# Stepwise substitutions in a nanobody against a bacterial HPPK

The target was 2-amino-4-hydroxy-6-hydroxymethyldihydropteridine diphosphokinase (HPPK) from Gammaproteobacteria.

Target sequence: MTRAYIGIGSNIDKRFHIIKVLEELAQEFEQLQVSPVYQTAAEGFNGEDFYNLVVGLETALSPFEMYSRLREIEASHLRIRMSQNQFISRTLDLDQLMYADRIIAGQHVVLPSPDIVEYAFVLKPLFDIVPDLIHPGLNKSIAQLWQEFDKTELQLQRVELQAT

Starting nanobody sequence: QVQLVESGGGLVQAGGSLRLSCAASGFTGGILKMAWYRQAPGKEREWVAAIYVSLGSTRYADSVKGRFTISRDNAKNTVYLQMNSLKPEDTAVYYCNVLHLNSEGIARLYWGQGTQVTVSA

Predicted structure:
Amino acid sequence: MTRAYIGIGSNIDKRFHIIKVLEELAQEFEQLQVSPVYQTAAEGFNGEDFYNLVVGLETALSPFEMYSRLREIEASHLRIRMSQNQFISRTLDLDQLMYADRIIAGQHVVLPSPDIVEYAFVLKPLFDIVPDLIHPGLNKSIAQLWQEFDKTELQLQRVELQAT
Amino acid sequence: QVQLVESGGGLVQAGGSLRLSCAASGFTGGILKMAWYRQAPGKEREWVAAIYVSLGSTRYADSVKGRFTISRDNAKNTVYLQMNSLKPEDTAVYYCNVLHLNSEGIARLYWGQGTQVTVSA
């Protein structure tokens, strides 16, 4: 079993798709750790705000097998748009962020994900659950990366996911 | 310490009704979803109905829409499945399922032991 971290995003029927994927991940993987959920402002046309979070989990899958499995889960969350008999995929994004201390620069698998240091909606939830984890490429803790992150234009709002 | 206990199964004639209960104990908040699944002999376990506690919404499999109703007693952490207009193809072991997110941020699925429902022609 190997520890991996996965970024989760949704901007359509967000809470439903996040709860559904948490169930699927909890069924398939061990020790599912869930970060706080954050709402980010959308800058796109007619786009709703995104919900973003990070999960940690134990897996027996390799990094490539994990990539394939995450794509399968995303596909099961697709919303079918019937206009002109086309399919539209906007309901769920799943991204590998880290897989133990592995460094991979592949075509489909890049670990650690460059998104970790580029986007607050990835780094903040990762910091919330594993501040002491070492980024193997940069040799800095997630807490150090968060301290160094440019927060000048930070627009994250924590949202409630859990039941009463 | 957490426990799920199903009850209310039994033998009923086609067209009859049953009400299943699932009592959830040992959970300290954080229930995201309560659901019913069923498994008929020789088949894969299938989802039947869910209540999404934080959303206040319910969802149903197409095969049971209009016949089954899921509900929750907030005071007792009990989920119910009212099954009306029962058919022989509803014969299965019915399982309660809870998705729980604890105060430490750990999400887990919990399953009950199951209760048998048998619908005779």
């Amino acid at each position: 079993m190997t520890r991996a971290y996965i970024g989760i995003g949704s901007n359509i029927d967000k809470r439903f798709h996040i709860i559904k994927v948490l169930e699927e991940l909890a069924q398939e993987f061990e020790q599912l750790q869930v970060s706080p959920v954050y709402q980010t402002a959308a800058e796109g046309f007619n786009g709703e705000d995104f919900y973003n979070l990070v999960v940690g989990l134990e897996t027996a899958l390799s990094p490539f097998e994990m990539y394939s499995r995450l794509r399968e889960i995303e596909a099961s969350h697709l919303r079918i748009r019937m206009s002109q008999n086309q399919f539209i995929s906007r309901t769920l994004d799943l991204d590998q962020l880290m897989y133990a201390d592995r460094i991979i620069a592949g075509q489909h698998v890049v670990l650690p994900s460059p998104d970790i240091v580029e986007y607050a909606f990835v780094l903040k939830p990762l910091f919330d659950i594993v501040p002491d984890l070492i980024h193997p490429g940069l040799n800095k803790s997630i807490a150090q990366l968060w301290q160094e992150f440019d927060k000048t234009e930070l627009q994250l709002q924590r949202v409630e996911l859990q039941a009463t | 310490q957490v426990q799920l206990v199903e009850s209310g199964g039994g033998l009923v004639q086609a067209g009859g009704s049953l009400r299943l209960s699932c009592a959830a104990s040992g959970f300290t908040g954080g229930i995201l979803k309560m659901a019913w699944y069923r498994q008929a002999p020789g088949k894969e376990r299938e989802w039947v109905a869910a209540i999404y506690v934080s959303l206040g919404s319910t969802r149903y499999a197409d095969s049971v829409k209009g016949r089954f109703t899921i509900s929750r007693d907030n005071a007792k952490n009990t989920v119910y499945l009212q099954m009306n207009s029962l058919k022989p193809e509803d014969t299965a072991v019915y399982y309660c399922n809870v998705l729980h997110l604890n105060s430490e941020g750990i999400a887990r699925l919990y399953w009950g032991q199951g209760t048998q429902v048998t619908v005779s022609a």

All structures and outcomes below were computed by a structure prediction model, and none has been tested by experiment. Residues are numbered sequentially along each chain.

## 1. I106E + A107T

The first design carried two neighboring CDR3 substitutions, I106E and A107T, on the starting sequence. Together they were predicted to be strongly harmful, so the starting design remained the baseline. There, binder I106 lay against target Q33, while A107 touched L32 and hydrogen-bonded with it, backbone to backbone. The double variant gave no pose reliable enough to show what replaced these contacts. Putting a negative charge at 106 may have cost nonpolar contact, but the pair leaves each residue's share unknown.

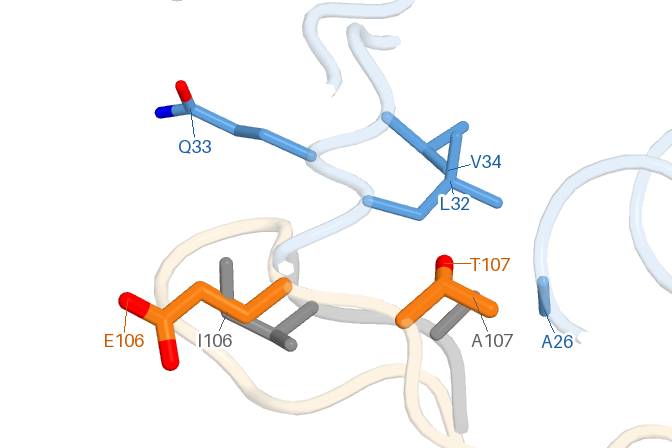
Close-up of I106E and A107T near target residues A26, L32, Q33 and V34, with old side chains in gray, new ones in orange and the target in blue. Here and below, any dashes link polar atoms that lie close in one sampled model; the text goes by what most predictions agree on, which may be fewer bonds.

## 2. A107I

The next design changed only CDR3 position 107, from alanine to isoleucine. The modelled interaction got weaker, and the baseline stood. I107 reached more of the target than A107 had, touching L22, L32 and V34. However, the backbone hydrogen bonding with L32 disappeared, as did the contacts of binder L99 with L22 and of I106 with Q33. The bulkier side chain probably gained its own contacts at the expense of the loop's placement.

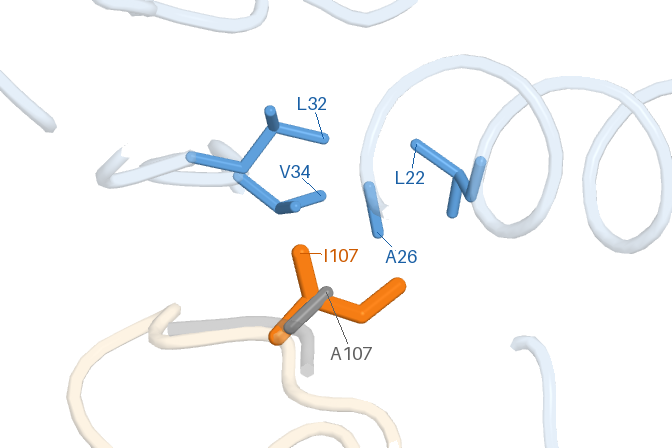
Close-up of A107I with target residues L22, A26, L32 and V34.

## 3. Y52K

In CDR2, Y52K replaced an aromatic residue with a positively charged one. This was computed to be highly unfavorable, and the baseline did not change. Y52 had rested on F16 and I19, two nonpolar residues on a target helix. No dependable pose was obtained for the lysine variant, so its new contacts cannot be described. A likely reason for the loss is that lysine has no aromatic ring to offer this nonpolar patch.

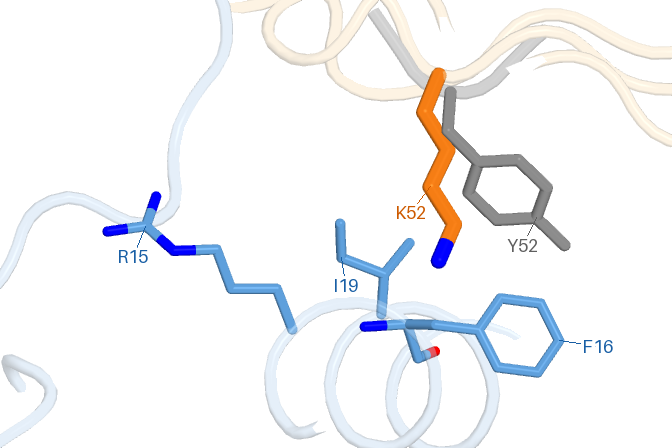
Close-up of Y52K, with the variant laid onto the earlier design's pose, near target residues R15, F16 and I19.

## 4. L32F + I106P

This design combined L32F in CDR1 with I106P in CDR3. The pair was predicted to be severely damaging and was not carried forward. In the baseline, binder L32 sat against L161 and Q162 in a target loop near the end of the chain, while I106 met Q33 in a separate loop. The model did not settle on a trustworthy pose for the double variant. The contacts therefore do not explain the result, and neither substitution can be singled out.

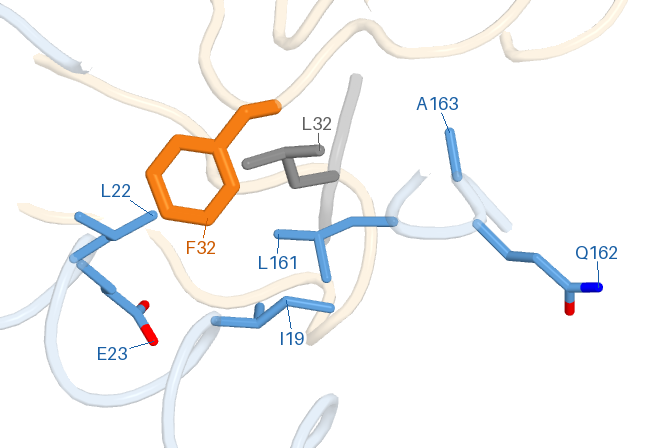
Close-up of L32F with target residues I19, L22, E23, L161, Q162 and A163.

## 5. S57I

S57I exchanged a small polar CDR2 residue for a larger nonpolar one. The substitution was predicted to be helpful, and the design became the new baseline. S57 had made no lasting contact with the target, whereas I57 packed against M82. Binder L32 also gained contact with I19, although the salt bridge between binder R59 and target D13 was lost. The likely benefit was new nonpolar contact at a position that had contributed little.

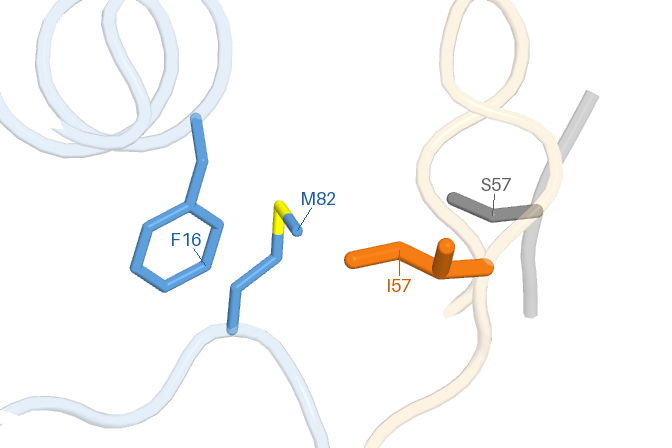
Close-up of S57I with target residues F16 and M82.

## 6. L32S

With S57I in place, L32S shortened the CDR1 side chain and made it polar. The modelled interaction became much weaker, leaving the baseline as it was. L32 had been packing on I19, L161 and Q162, bridging a helix and a loop of the target. The serine variant yielded no pose firm enough for its contacts to be read. Serine is too small and polar to replace leucine's nonpolar surface, which probably accounts for much of the loss.

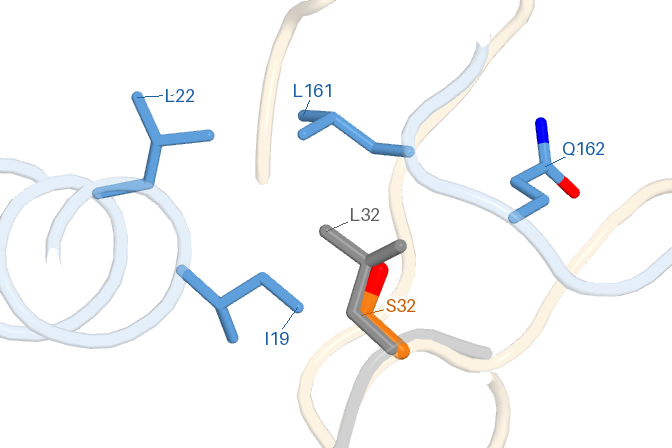
Close-up of L32S, with the variant laid onto the earlier design's pose, near target residues I19, L22, L161 and Q162.

## 7. I106W

I106W placed a large aromatic side chain in CDR3. It was computed to be favorable, and the tryptophan was kept in the new baseline. I106 had touched only Q33, but W106 lay across Q31, L32 and Q33 in the same target loop. The broader aromatic surface plausibly helped by covering more of that loop.

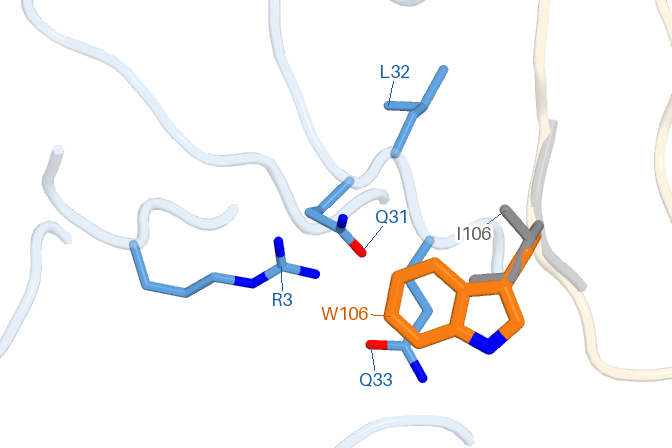
Close-up of I106W with target residues R3, Q31, L32 and Q33.

## 8. L55V

The CDR2 substitution L55V trimmed one nonpolar side chain to a slightly smaller one. It was predicted to be tolerated, with little change either way, and the baseline kept L55. Leucine had contacted R15, F16 and I19 on the target helix, while V55 retained only R15. Meanwhile, binder I57 gained contact with F16. That neighboring contact may have offset part of what the shorter side chain gave up.

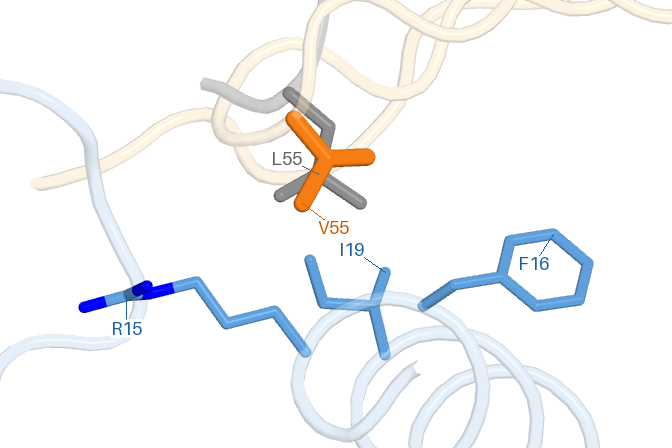
Close-up of L55V with target residues R15, F16 and I19.

## 9. R59A

R59A removed a long, positively charged side chain from CDR2. The substitution was predicted to be harmless, and the baseline, with R59, was retained. By this stage R59 had only marginal contact with F16, I80 and R81, and A59 had no lasting contact at all. Since so little was there to lose, the small effect is unsurprising.

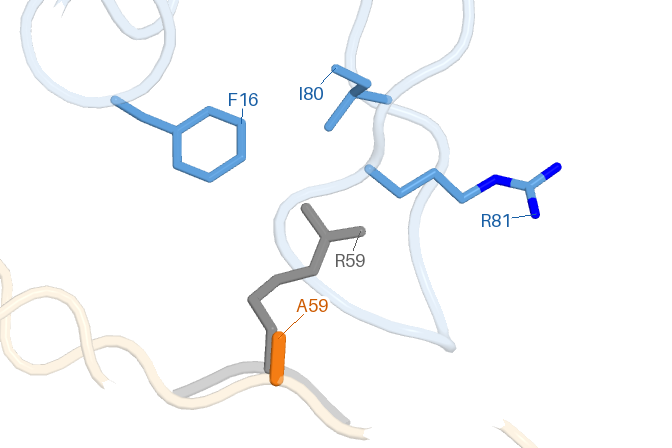
Close-up of R59A with target residues F16, I80 and R81.

## 10. S54Q + G105L

Two separate loops changed in this design: S54Q in CDR2 and G105L in CDR3. The combination was predicted to be damaging, and the baseline was unchanged. S54 had hydrogen-bonded to the backbone of L161 and touched Q162. Q54 kept the Q162 contact and added A163, but lost the hydrogen bond. At 105, leucine preserved glycine's backbone hydrogen bond with V34. The lost bond at 54 may have mattered, but the pair does not show which substitution was responsible.

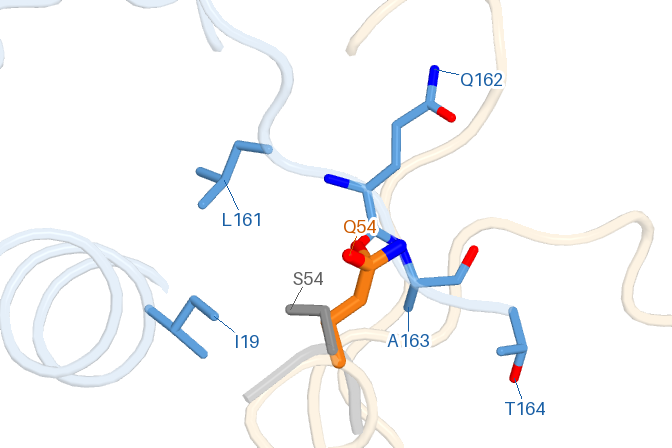
Close-up of S54Q with target residues I19, L161, Q162, A163 and T164.

## 11. A107L

A107L returned to CDR3 position 107 with another large nonpolar residue. It was predicted to be tolerated, with about the same result as the baseline, which kept A107. Like isoleucine before it, L107 touched L22, L32 and V34. Unlike isoleucine, it retained the backbone hydrogen bonding with L32. Binder Y37 also gained a hydrogen bond to Q27, while L99 lost contact with L22. Keeping the backbone link may explain why leucine fared better than isoleucine here.

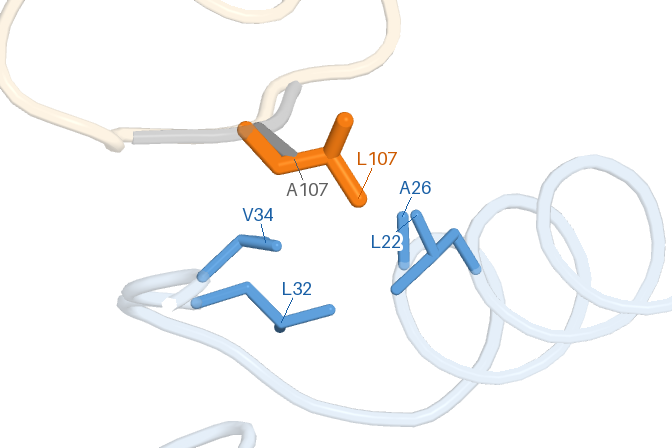
Close-up of A107L with target residues L22, A26, L32 and V34.

## 12. L55N

L55N put a polar side chain at the CDR2 position where valine had been tried. The modelled interaction got weaker, so L55 stayed in the baseline. Leucine's contacts with R15, F16 and I19 were all lost, and N55 formed no lasting ones in their place. Asparagine's polarity probably suits the nonpolar F16 and I19 poorly, whereas valine had at least remained nonpolar.

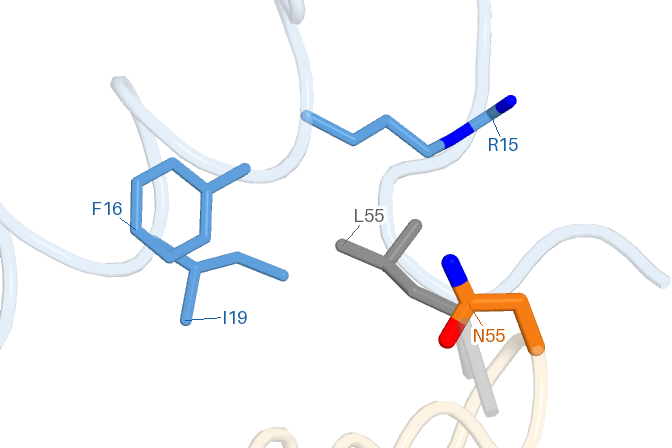
Close-up of L55N with target residues R15, F16 and I19.

## 13. K33R + L109H

This design paired K33R in CDR1 with L109H in CDR3. Together the substitutions were predicted to be advantageous, and both entered the new baseline. K33 had packed on E23 and formed a salt bridge with it; R33 still packed there, though no salt bridge was modelled. H109 kept leucine's contacts with E23, A26 and Q27 and added a hydrogen bond to the backbone of E23. Elsewhere, Y52 gained K20 and I57 gained F16, while Y37 lost its hydrogen bond to E23. The new bond from H109 is a plausible source of the gain, but the two effects were not separated.

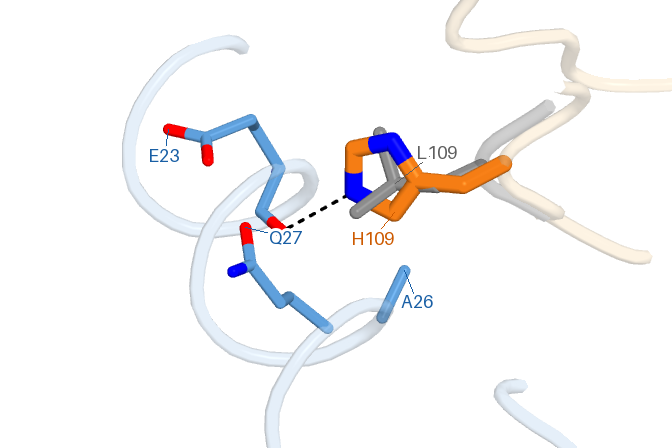
Close-up of L109H with target residues E23, A26 and Q27.

## 14. L55T + H109Q

L55T in CDR2 was combined with H109Q in CDR3. The pair was computed to be unfavorable, and the baseline held. T55 kept contact with R15 but lost F16. Q109 still hydrogen-bonded to the backbone of E23, yet packed only on Q27, giving up E23 and A26. New contacts from L32 to L161 and from Y37 to Q27 did not make up the difference. Reduced packing at both sites fits the result, but their shares remain unknown.

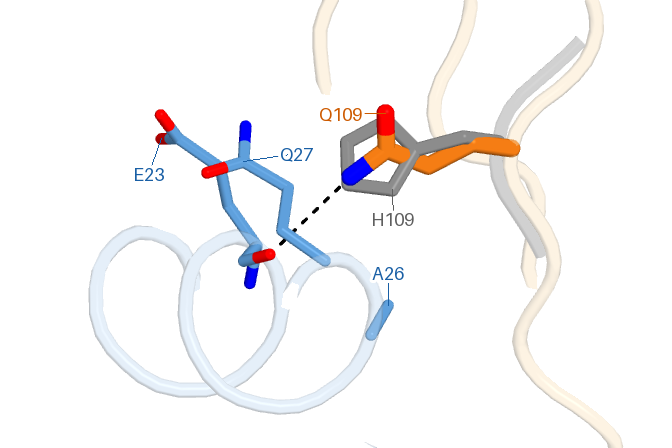
Close-up of H109Q with target residues E23, A26 and Q27.

## 15. H109Y

H109Y tested a larger aromatic residue at the same CDR3 position. It was predicted to be harmful, and histidine was retained in the baseline. Y109 reproduced histidine's hydrogen bond to the backbone of E23 and its packing on E23, A26 and Q27, so its own contacts do not explain the loss. Changes appeared elsewhere: Y52 and R59 lost F16, and L99 lost L22, while Y52 gained a hydrogen bond to E23 and L55 gained I19. Tyrosine's greater size may have disturbed these neighbors.

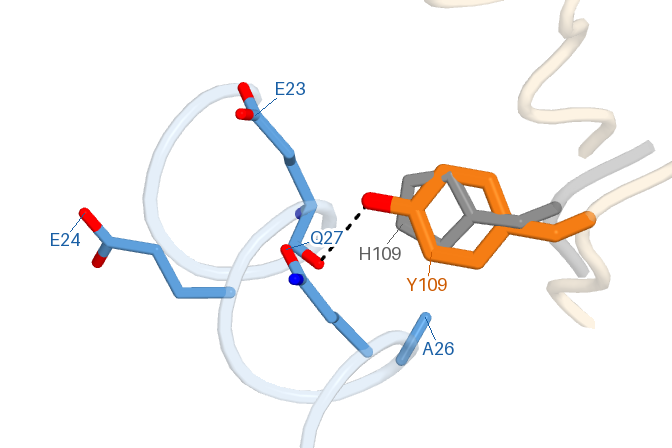
Close-up of H109Y with target residues E23, E24, A26 and Q27.

## 16. G105S

The last design carried G105S, a small polar replacement for a CDR3 glycine. The modelled interaction got weaker, and the baseline was not altered. S105 made the same backbone hydrogen bond with V34 as G105 had, so the listed contacts offer no explanation.

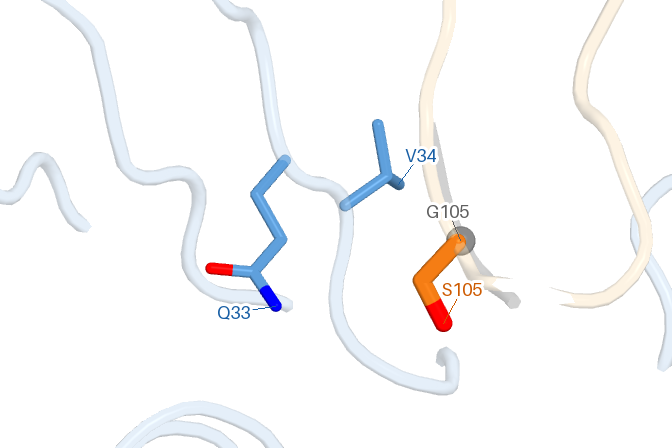
Close-up of G105S with target residues Q33 and V34.

## The final design

The best design combined S57I, I106W, K33R and L109H, and was predicted to be far better than the starting nanobody.

Final nanobody sequence: QVQLVESGGGLVQAGGSLRLSCAASGFTGGILRMAWYRQAPGKEREWVAAIYVSLGITRYADSVKGRFTISRDNAKNTVYLQMNSLKPEDTAVYYCNVLHLNSEGWARHYWGQGTQVTVSA

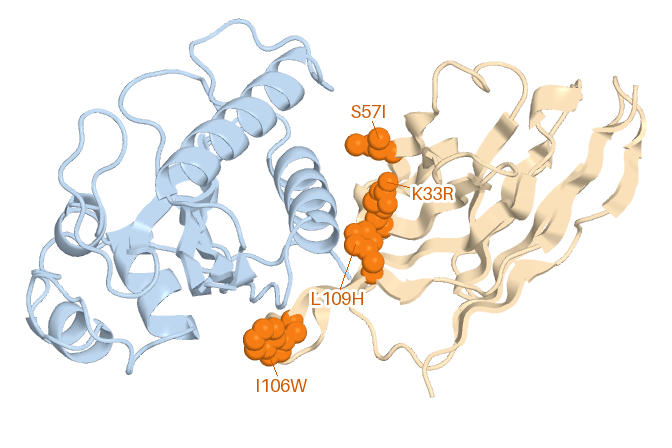
The whole final complex, with the target in pale blue, the binder in pale orange and the side chains that differ from the start as orange spheres.

## What this target wants from a binder

The predictions favor a binder that covers the target's helix around F16, I19 and E23 and also holds the loop from Q31 to V34. On the helix, Y52 and L55 supply the nonpolar contact. Lysine at 52 was strongly unfavorable; at 55, valine was tolerated and asparagine was not, while threonine was seen only in a losing pair. I57 adds nonpolar contact with F16 and M82, and was preferred to serine.

Leucine is favored at 32, which faces the target's L161 and Q162 region. Serine there was severely damaging, while phenylalanine was never tested alone. Near E23, the predictions favor R33 with H109, though their separate contributions are unresolved. Tyrosine at 109 was worse than histidine, and glutamine lost only as part of a pair.

Along the Q31 to V34 loop, a broad aromatic residue at 106 is favored. Glutamate and proline at that position both appeared in failing pairs, so neither has been judged on its own. Position 107 favors a residue that keeps the backbone hydrogen bonding with L32: alanine and leucine did so, but isoleucine did not. Glycine is the safer choice at 105, since serine weakened the modelled interaction even with its backbone bond intact. R59 appears open to change, as alanine cost little there.

Overall, the predictions advise against placing polar or charged side chains over the nonpolar helix patch, and against adding bulk in CDR3 that disturbs neighboring contacts.